# Designing a nanobody against a BrnT family toxin

The target is a bacterial BrnT family toxin.

Target sequence: METVFRWDQAKARSNLRRHGVTFEEAASVFRDTLSVTIGDPLHSAEEDRFVTIGRSSRNRTLVVVHLDIRDAIRIISARLAARRERREYEEGTP

Starting nanobody, numbered sequentially along the chain: DVQLVESGGGLVQPGGSLRLSCAASESIRRFYSMAWYRQGPGEQRELVAVINAHGVTEYADSVKGRFTISRDNAKNMVYLLMSNLRPEDTAVYYCNRPRRRPWGQGTQVTVSS

Co-folded model of the target and the binder:
């Protein structure tokens, strides 16, 4: 099973500069089977925009904004989760 | 707020197959990981398989290669296809969101000659 990721290279460079997160690391969040994906109500007028919160390959909790387009995920932005968001992601652990 | 109903269990001979079904509410399952757990007689409940909102799966080592988790968002269903069943797969099987309570009634799978 293979998920295809796409992004604008200029946005990826800007995101790394601003947030310290490569889009390659952001893509790894989608391999987290415990990640949570929700619709983004602030952008409801756009295509199906979503926010995914999960653990990256570098063991950091990220918040990734993305579009789901056919068989691909288009990454729009990615940042480290704030302390409260990270706690909420972790709260359901037995 | 989420209602989860398991079905599809039964008595099956070793080497046989079963497909378990989990009916879930529409409000969260497109966006959340869903999991199958099982609890054998006198045992602790264990995670069997997980599928996230994007179709990525993970399996317990004991079932890898034999079990397949899938989801059908249009029907609000999560499935567990169990193949090459063994007596040690005998258990009550539950579906749930990972790390969440309460548990449903589950569905009994019994593998016996």

Every structure and outcome here is computed rather than measured, with each effect drawn from a comparison of predicted interfaces.

## Trial 1: Val50 to Gln

Suppose we are deciding whether to order the Val50 to Gln variant. Does it bind better or worse than the starting design?

Prediction: Neither; it is about the same. In CDR2, Val50 rests against the target's Thr33. Glutamine keeps that contact and adds a hydrogen bond, but the pose shifts, and contacts are both gained and lost elsewhere. These changes may cancel out. The starting design remains the current lead.

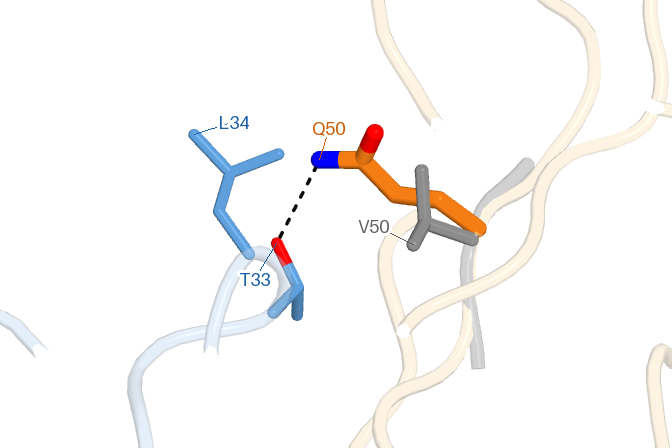
Val50 to Gln beside the target's Thr33 and Leu34, with the old side chain gray, the new one orange and target residues blue. Throughout, dashed lines are the polar contacts of just the one model drawn; only those that persist from model to model count as bonds in the text.

## Trial 2: Asn52 to Ile

If Asn52 to Ile were adopted, would it be worth keeping?

Prediction: No, binding declines. Asn52 in CDR2 hydrogen bonds to the target's backbone at Phe30 and Asp32 and touches its Thr33. Isoleucine's side chain cannot form hydrogen bonds, which may be why the variant cannot be placed reliably. Asparagine stays.

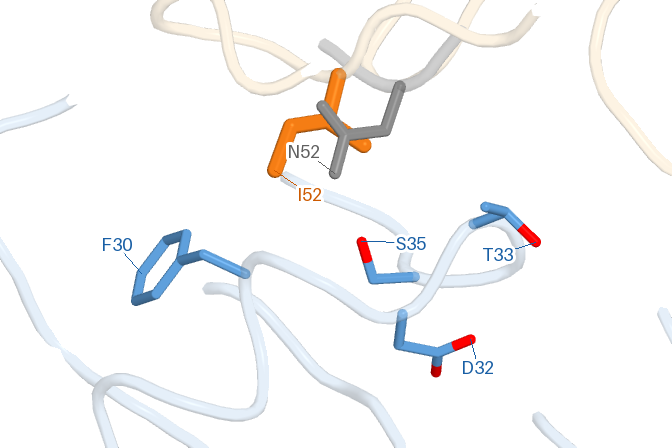
Asn52 to Ile, with the target's Phe30, Asp32, Thr33 and Ser35.

## Trial 3: Ile28 to Ser

Does Ile28 to Ser cost us anything in binding?

Prediction: No, it gains binding. Neither residue makes lasting contact with the target from this CDR1 position, so the effect is probably indirect. The binder's Arg29 gains a backbone hydrogen bond with the target's Gly39, and its Arg30 replaces its Phe31 against the target's Ile38. Its Ser33 also reaches the target's Leu34. A smaller, polar residue may let the loop settle differently. This becomes the current lead.

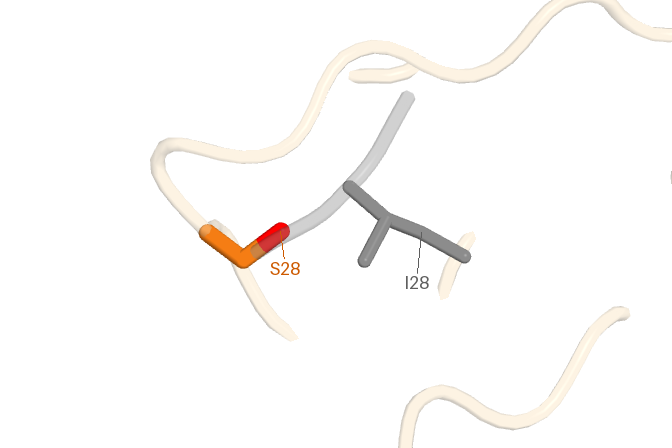
Ile28 to Ser, with the old binder laid onto the new pose and no target residue near enough to draw.

## Trial 4: Arg99 to Gly

Would the Arg99 to Gly variant bind better or worse than the current lead?

Prediction: Worse; binding drops. Arg99 in CDR3 only grazes the target's Leu34, Tyr89 and Glu90, yet with glycine no dependable pose emerges. Such light contacts hardly explain the loss, though glycine may make the loop too flexible. Arginine stays.

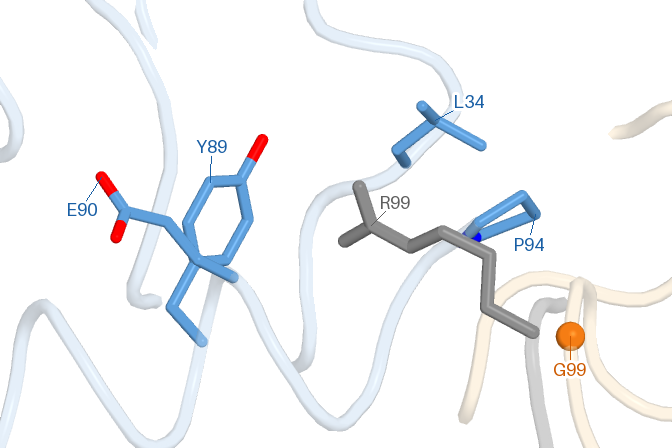
Arg99 to Gly, with the target's Leu34, Tyr89, Glu90 and Pro94.

## Trial 5: Phe31 to Tyr

Would Phe31 to Tyr be worth keeping for binding purposes?

Prediction: Yes, binding improves. This CDR1 residue forms a backbone hydrogen bond with Thr37, on a target strand, and lies against the target's Phe50. Tyrosine preserves both and also packs against Thr37. That closer fit may account for the gain, as no hydrogen bond appears for the added hydroxyl. Tyr31 joins the current lead.

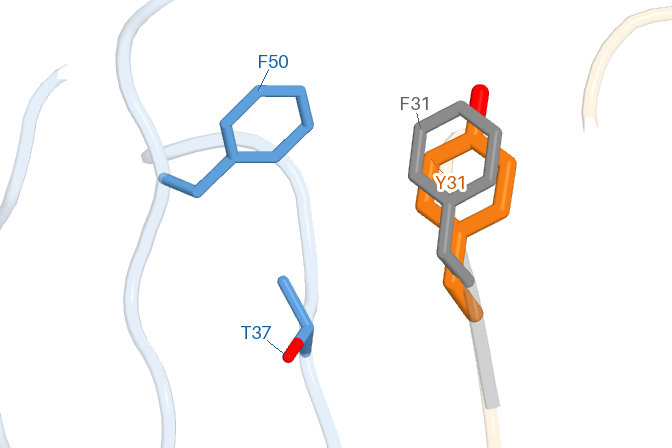
Phe31 to Tyr, with the target's Thr37 and Phe50.

## Trial 6: Arg29 to Thr

Do we give up any binding with Arg29 to Thr?

Prediction: Yes, a great deal is lost. Arg29 in CDR1 lies against the target's Gly39, and their backbones share a hydrogen bond. With threonine, the model finds no convincing placement. A short, branched side chain may be unable to cover the strand as arginine does. The substitution is dropped.

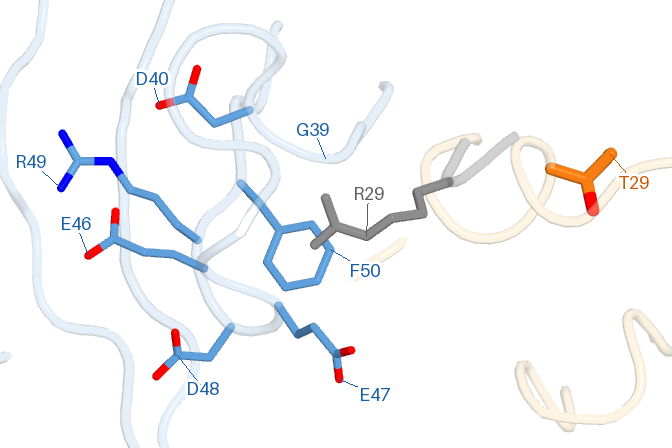
Arg29 to Thr, laid onto the earlier design's pose, with target residues including Gly39, Asp40, Glu46 and Glu47.

## Trial 7: Arg97 to Asn

If we order the Arg97 to Asn variant, should we expect better or worse binding?

Prediction: Worse; binding falls. From CDR3, Arg97 touches Gly92 near the target's C-terminus and hydrogen bonds to its backbone. Asparagine, probably too short to reach, makes no consistent contact. The binder's Arg99 picks up contacts with the target's Tyr89 and Gly92, apparently without compensating. Arg97 stays.

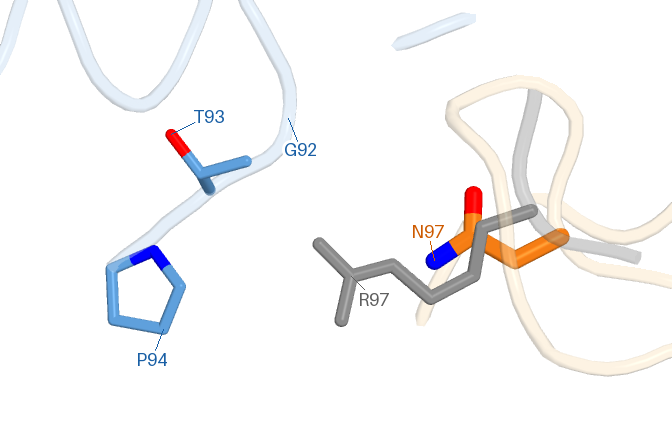
Arg97 to Asn, with the target's Gly92, Thr93 and Pro94.

## Trial 8: Val50 to Ile and Asn52 to Leu

If Val50 to Ile and Asn52 to Leu were adopted together, would they be worth keeping?

Prediction: No, binding declines sharply. Ile50 touches the target's Thr33 as valine does. Leu52 meets the target's Arg31 and Thr33 but gives up asparagine's hydrogen bonds to the backbone, and the binder's Ser33 loses its bonds to the target's Ser35. Lost polar contacts are a plausible cause, in line with trial 2, though the substitutions cannot be judged separately. Neither is kept.

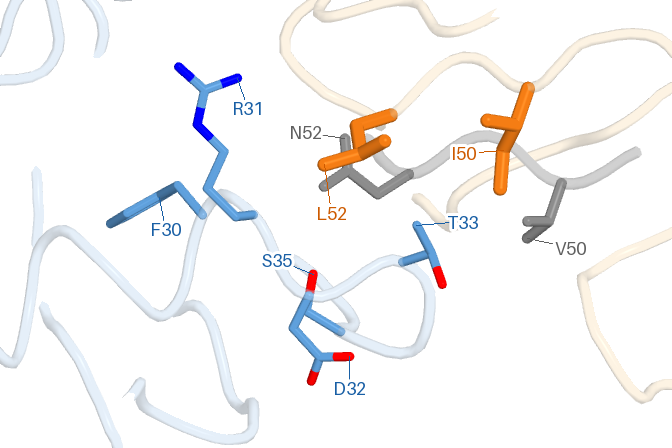
Val50 to Ile and Asn52 to Leu, with the target's Phe30 through Thr33 and Ser35.

## Trial 9: Arg29 to Asp

Does Arg29 to Asp cost us anything?

Prediction: Yes, binding is lost. Aspartate keeps the backbone hydrogen bond with the target's Gly39 but no longer packs against it. Its negative charge may also suit the target's nearby Asp40, Glu46 and Glu47 poorly. Charge cannot be the whole story, since neutral threonine is predicted to do even more harm. Arginine stays.

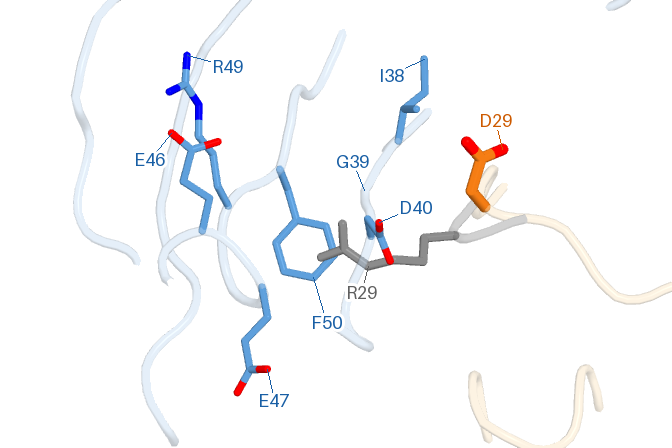
Arg29 to Asp, with target residues including Ile38, Gly39, Asp40, Glu46 and Glu47.

## Trial 10: Arg99 to Pro

How would the Arg99 to Pro variant compare with the current lead in binding?

Prediction: Far worse; binding drops steeply. Arg99 now hydrogen bonds to the target's backbone at Tyr89. Proline has no hydrogen bond donor, and the variant has no trustworthy pose. Since flexible glycine and rigid proline both fall short, arginine's long, polar side chain itself seems to matter. It stays.

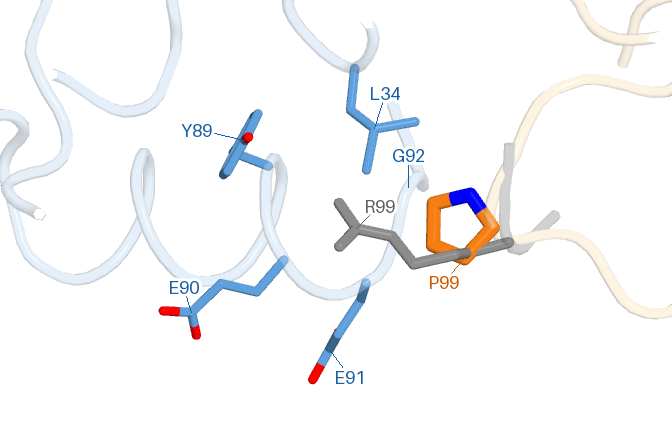
Arg99 to Pro, with the target's Leu34 and Tyr89 through Gly92.

## Trial 11: Arg29 to Lys and Glu58 to Gly

Would the pair Arg29 to Lys and Glu58 to Gly be worth adopting?

Prediction: No, binding declines. Lysine retains the positive charge and the backbone bond with the target's Gly39, but loses the packing there. In CDR2, Glu58 touches and hydrogen bonds to the target's Thr33, which glycine only brushes. Either loss could be responsible, and both substitutions are dropped.

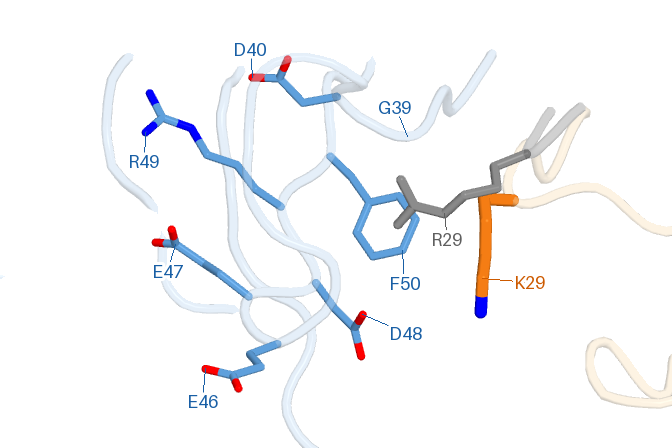
Arg29 to Lys, with target residues including Gly39, Asp40, Glu46 and Glu47.

## Trial 12: Arg30 to Ile and Val56 to Ala

Is there a cost in binding to Arg30 to Ile together with Val56 to Ala?

Prediction: No, binding gains. In CDR1, Ile30 takes over arginine's contact with the target's Ile38, a natural pairing of hydrophobic side chains. In CDR2, Ala56 still meets the target's Arg31, with less bulk than valine. Either or both could explain the gain, which comes even though the binder's Arg99 loses its bond to the target's Tyr89. Both enter the current lead.

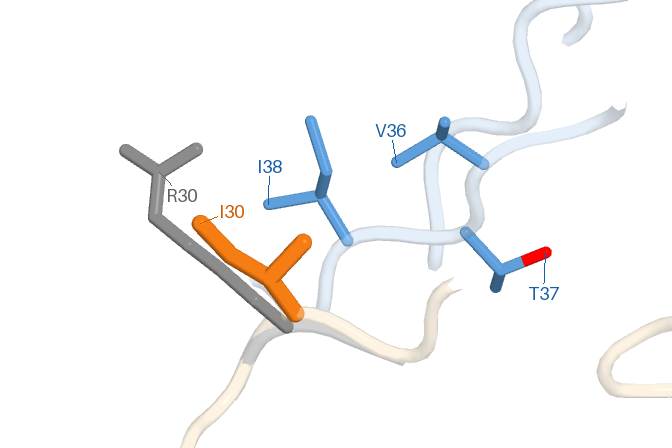
Arg30 to Ile, with the target's Val36, Thr37 and Ile38.

## Trial 13: Ser33 to Pro

Suppose we order the Ser33 to Pro variant. Does it bind better or worse than the current lead?

Prediction: Better; binding improves. Ser33 in CDR1 hydrogen bonds to the target's backbone at Thr33 and Ser35 and touches its Leu34. Proline keeps only the Leu34 contact, while the binder's Asn52 gains a hydrogen bond to the target's Ser35. That bond, along with a stiffer CDR1, may outweigh what serine offers. Pro33 is carried forward.

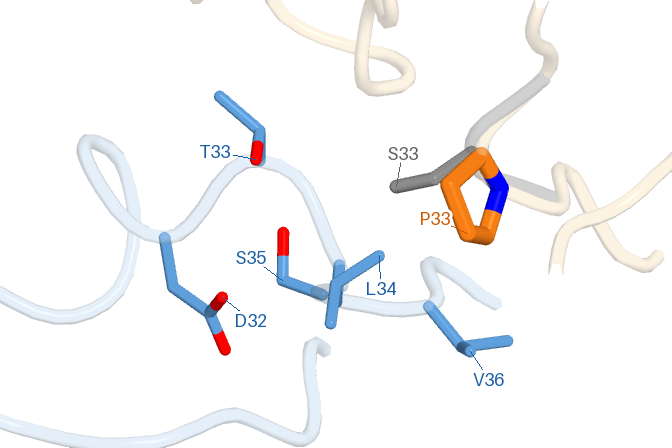
Ser33 to Pro, with the target's Asp32 through Val36.

## Trial 14: Tyr31 to Phe

If Tyr31 to Phe were adopted, would it be worth keeping?

Prediction: Not especially; binding barely changes. Both residues pack against the target's Thr37 and hydrogen bond to it through the backbone. In trial 5 only tyrosine makes that packing contact, so its advantage seems to depend on the surrounding residues. The current lead keeps tyrosine.

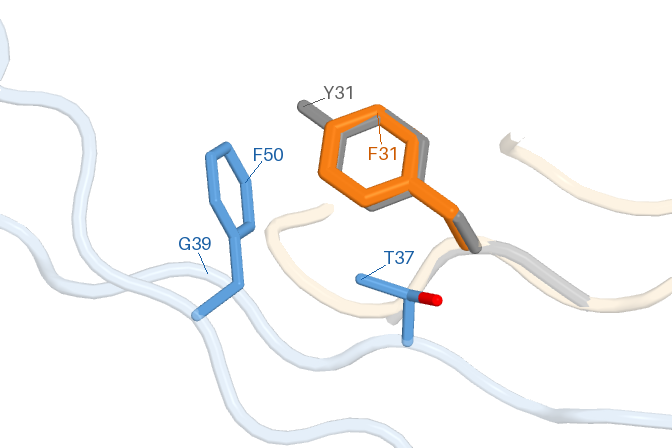
Tyr31 to Phe, with the target's Thr37, Gly39 and Phe50.

## Trial 15: Ala56 to Lys

Does Ala56 to Lys cost us any binding?

Prediction: Yes, binding is lost. Alanine touches the target's Arg31, and lysine reaches both that residue and the target's Thr33. The extra contact brings a positive charge close to the arginine, and repulsion or crowding may outweigh it. Alanine stays.

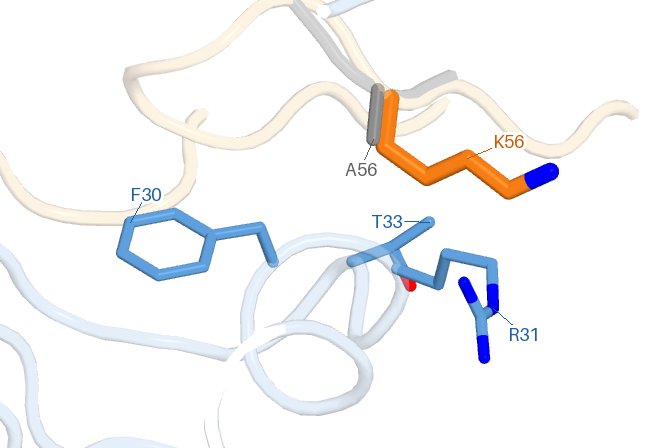
Ala56 to Lys, with the target's Phe30, Arg31 and Thr33.

## Trial 16: Asn52 to Gln

Would the Asn52 to Gln variant bind better or worse than the current lead?

Prediction: Far worse; binding falls sharply. Asn52 now hydrogen bonds to the target's Ser35 as well as the backbone of its Phe30 and Asp32. Glutamine carries the same amide one carbon farther out, yet yields no reliable pose. Taken with isoleucine and leucine, this suggests the site needs both asparagine's polarity and its length. Asparagine stays.

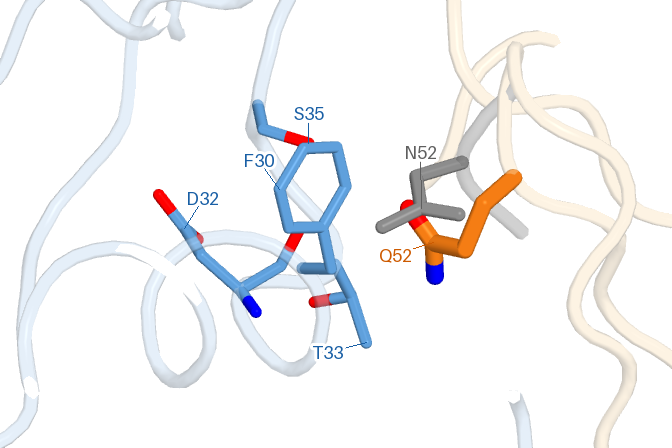
Asn52 to Gln, with the target's Phe30, Asp32, Thr33 and Ser35.

## Trial 17: Tyr31 to Glu

For binding purposes, would Tyr31 to Glu be worth adopting?

Prediction: No, binding declines. Glutamate preserves the backbone hydrogen bond with the target's Thr37 but loses the packing against it. Because phenylalanine can stand in for tyrosine here, the aromatic ring is probably what counts. Tyrosine stays.

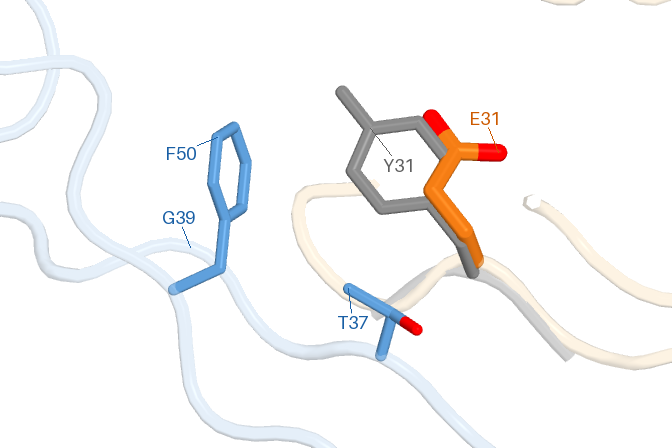
Tyr31 to Glu, with the target's Thr37, Gly39 and Phe50.

## Trial 18: His54 to Gly

Do we pay anything in binding for His54 to Gly?

Prediction: Yes, the loss is large. His54 in CDR2 nestles among the target's Phe30, Thr37 and Ile73 and hydrogen bonds to its Asp68. Glycine holds none of these contacts and presumably leaves the space empty. Histidine stays.

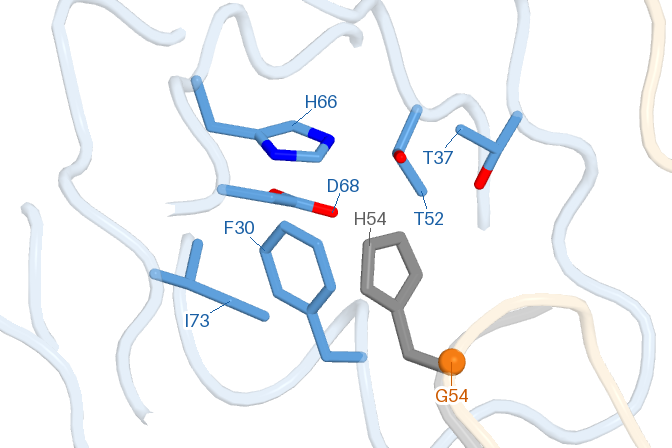
His54 to Gly, with target residues including Phe30, Thr37, Asp68 and Ile73.

## Trial 19: His54 to Gln

If we order the His54 to Gln variant, does it bind better or worse than the current lead?

Prediction: Worse; binding drops. Glutamine touches the target's Phe30 and hydrogen bonds to its Thr37, but misses its Ile73 and Asp68. Filling the site partway may explain why the predicted loss is smaller than with glycine. Histidine, with a ring that both packs and hydrogen bonds, is retained.

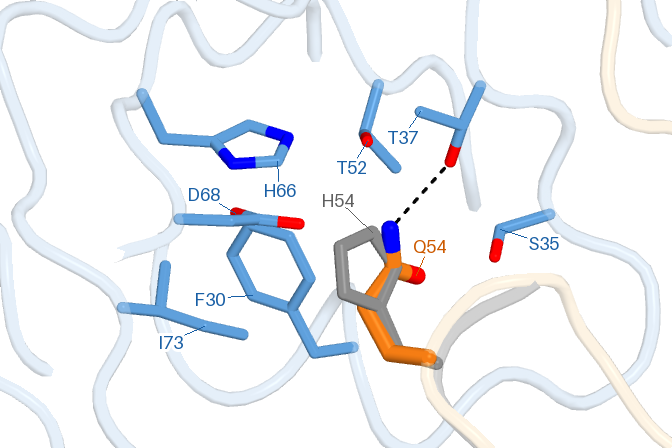
His54 to Gln, with target residues including Phe30, Thr37, Asp68 and Ile73.

## The final design

The best design comes from trial 13 and carries Ile28 to Ser, Arg30 to Ile, Phe31 to Tyr, Ser33 to Pro and Val56 to Ala. It is predicted to bind far better than the starting nanobody, and its interface is modelled with confidence.

Final sequence: DVQLVESGGGLVQPGGSLRLSCAASESSRIYYPMAWYRQGPGEQRELVAVINAHGATEYADSVKGRFTISRDNAKNMVYLLMSNLRPEDTAVYYCNRPRRRPWGQGTQVTVSS

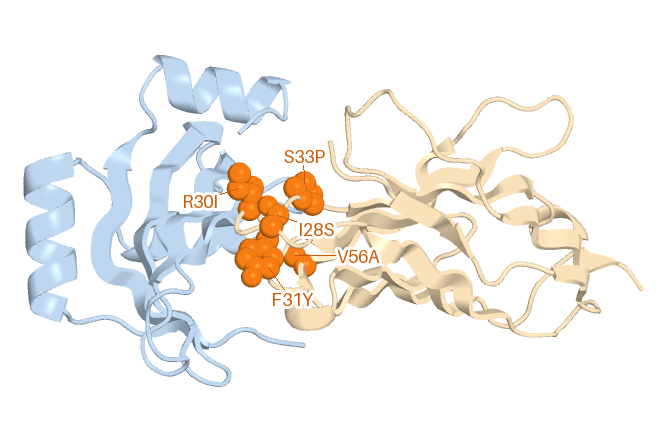
The final complex, with the target pale blue, the binder pale orange and side chains that differ from the start as orange spheres.

## What this target wants from a binder

The predictions favor a CDR1 that runs along the target's strand from Val36 to Gly39, held by backbone hydrogen bonds from binder positions 29 and 31. Side chains matter there too: arginine at 29, an aromatic ring at 31 and proline at 33, against the target's Leu34. Serine is preferred to isoleucine at 28, apparently for indirect reasons. Ile30, facing the target's Ile38, and Ala56, facing its Arg31, are supported only as a pair.

In CDR2, the predictions most strongly favor Asn52, whose short amide reaches the target's backbone and Ser35, and His54, which fits among the target's Phe30, Thr37, Asp68 and Ile73. Binder positions 50 and 58 meet the target's Thr33, and 50 tolerates glutamine as well as valine. In CDR3, long arginines at 97 and 99 are favored near the target's C-terminus.

The changes predicted to weaken binding, and so to avoid, are a hydrophobic or longer residue at 52, loss of the ring at 31 or 54, lysine at 56, and short residues in place of the arginines at 29, 97 and 99.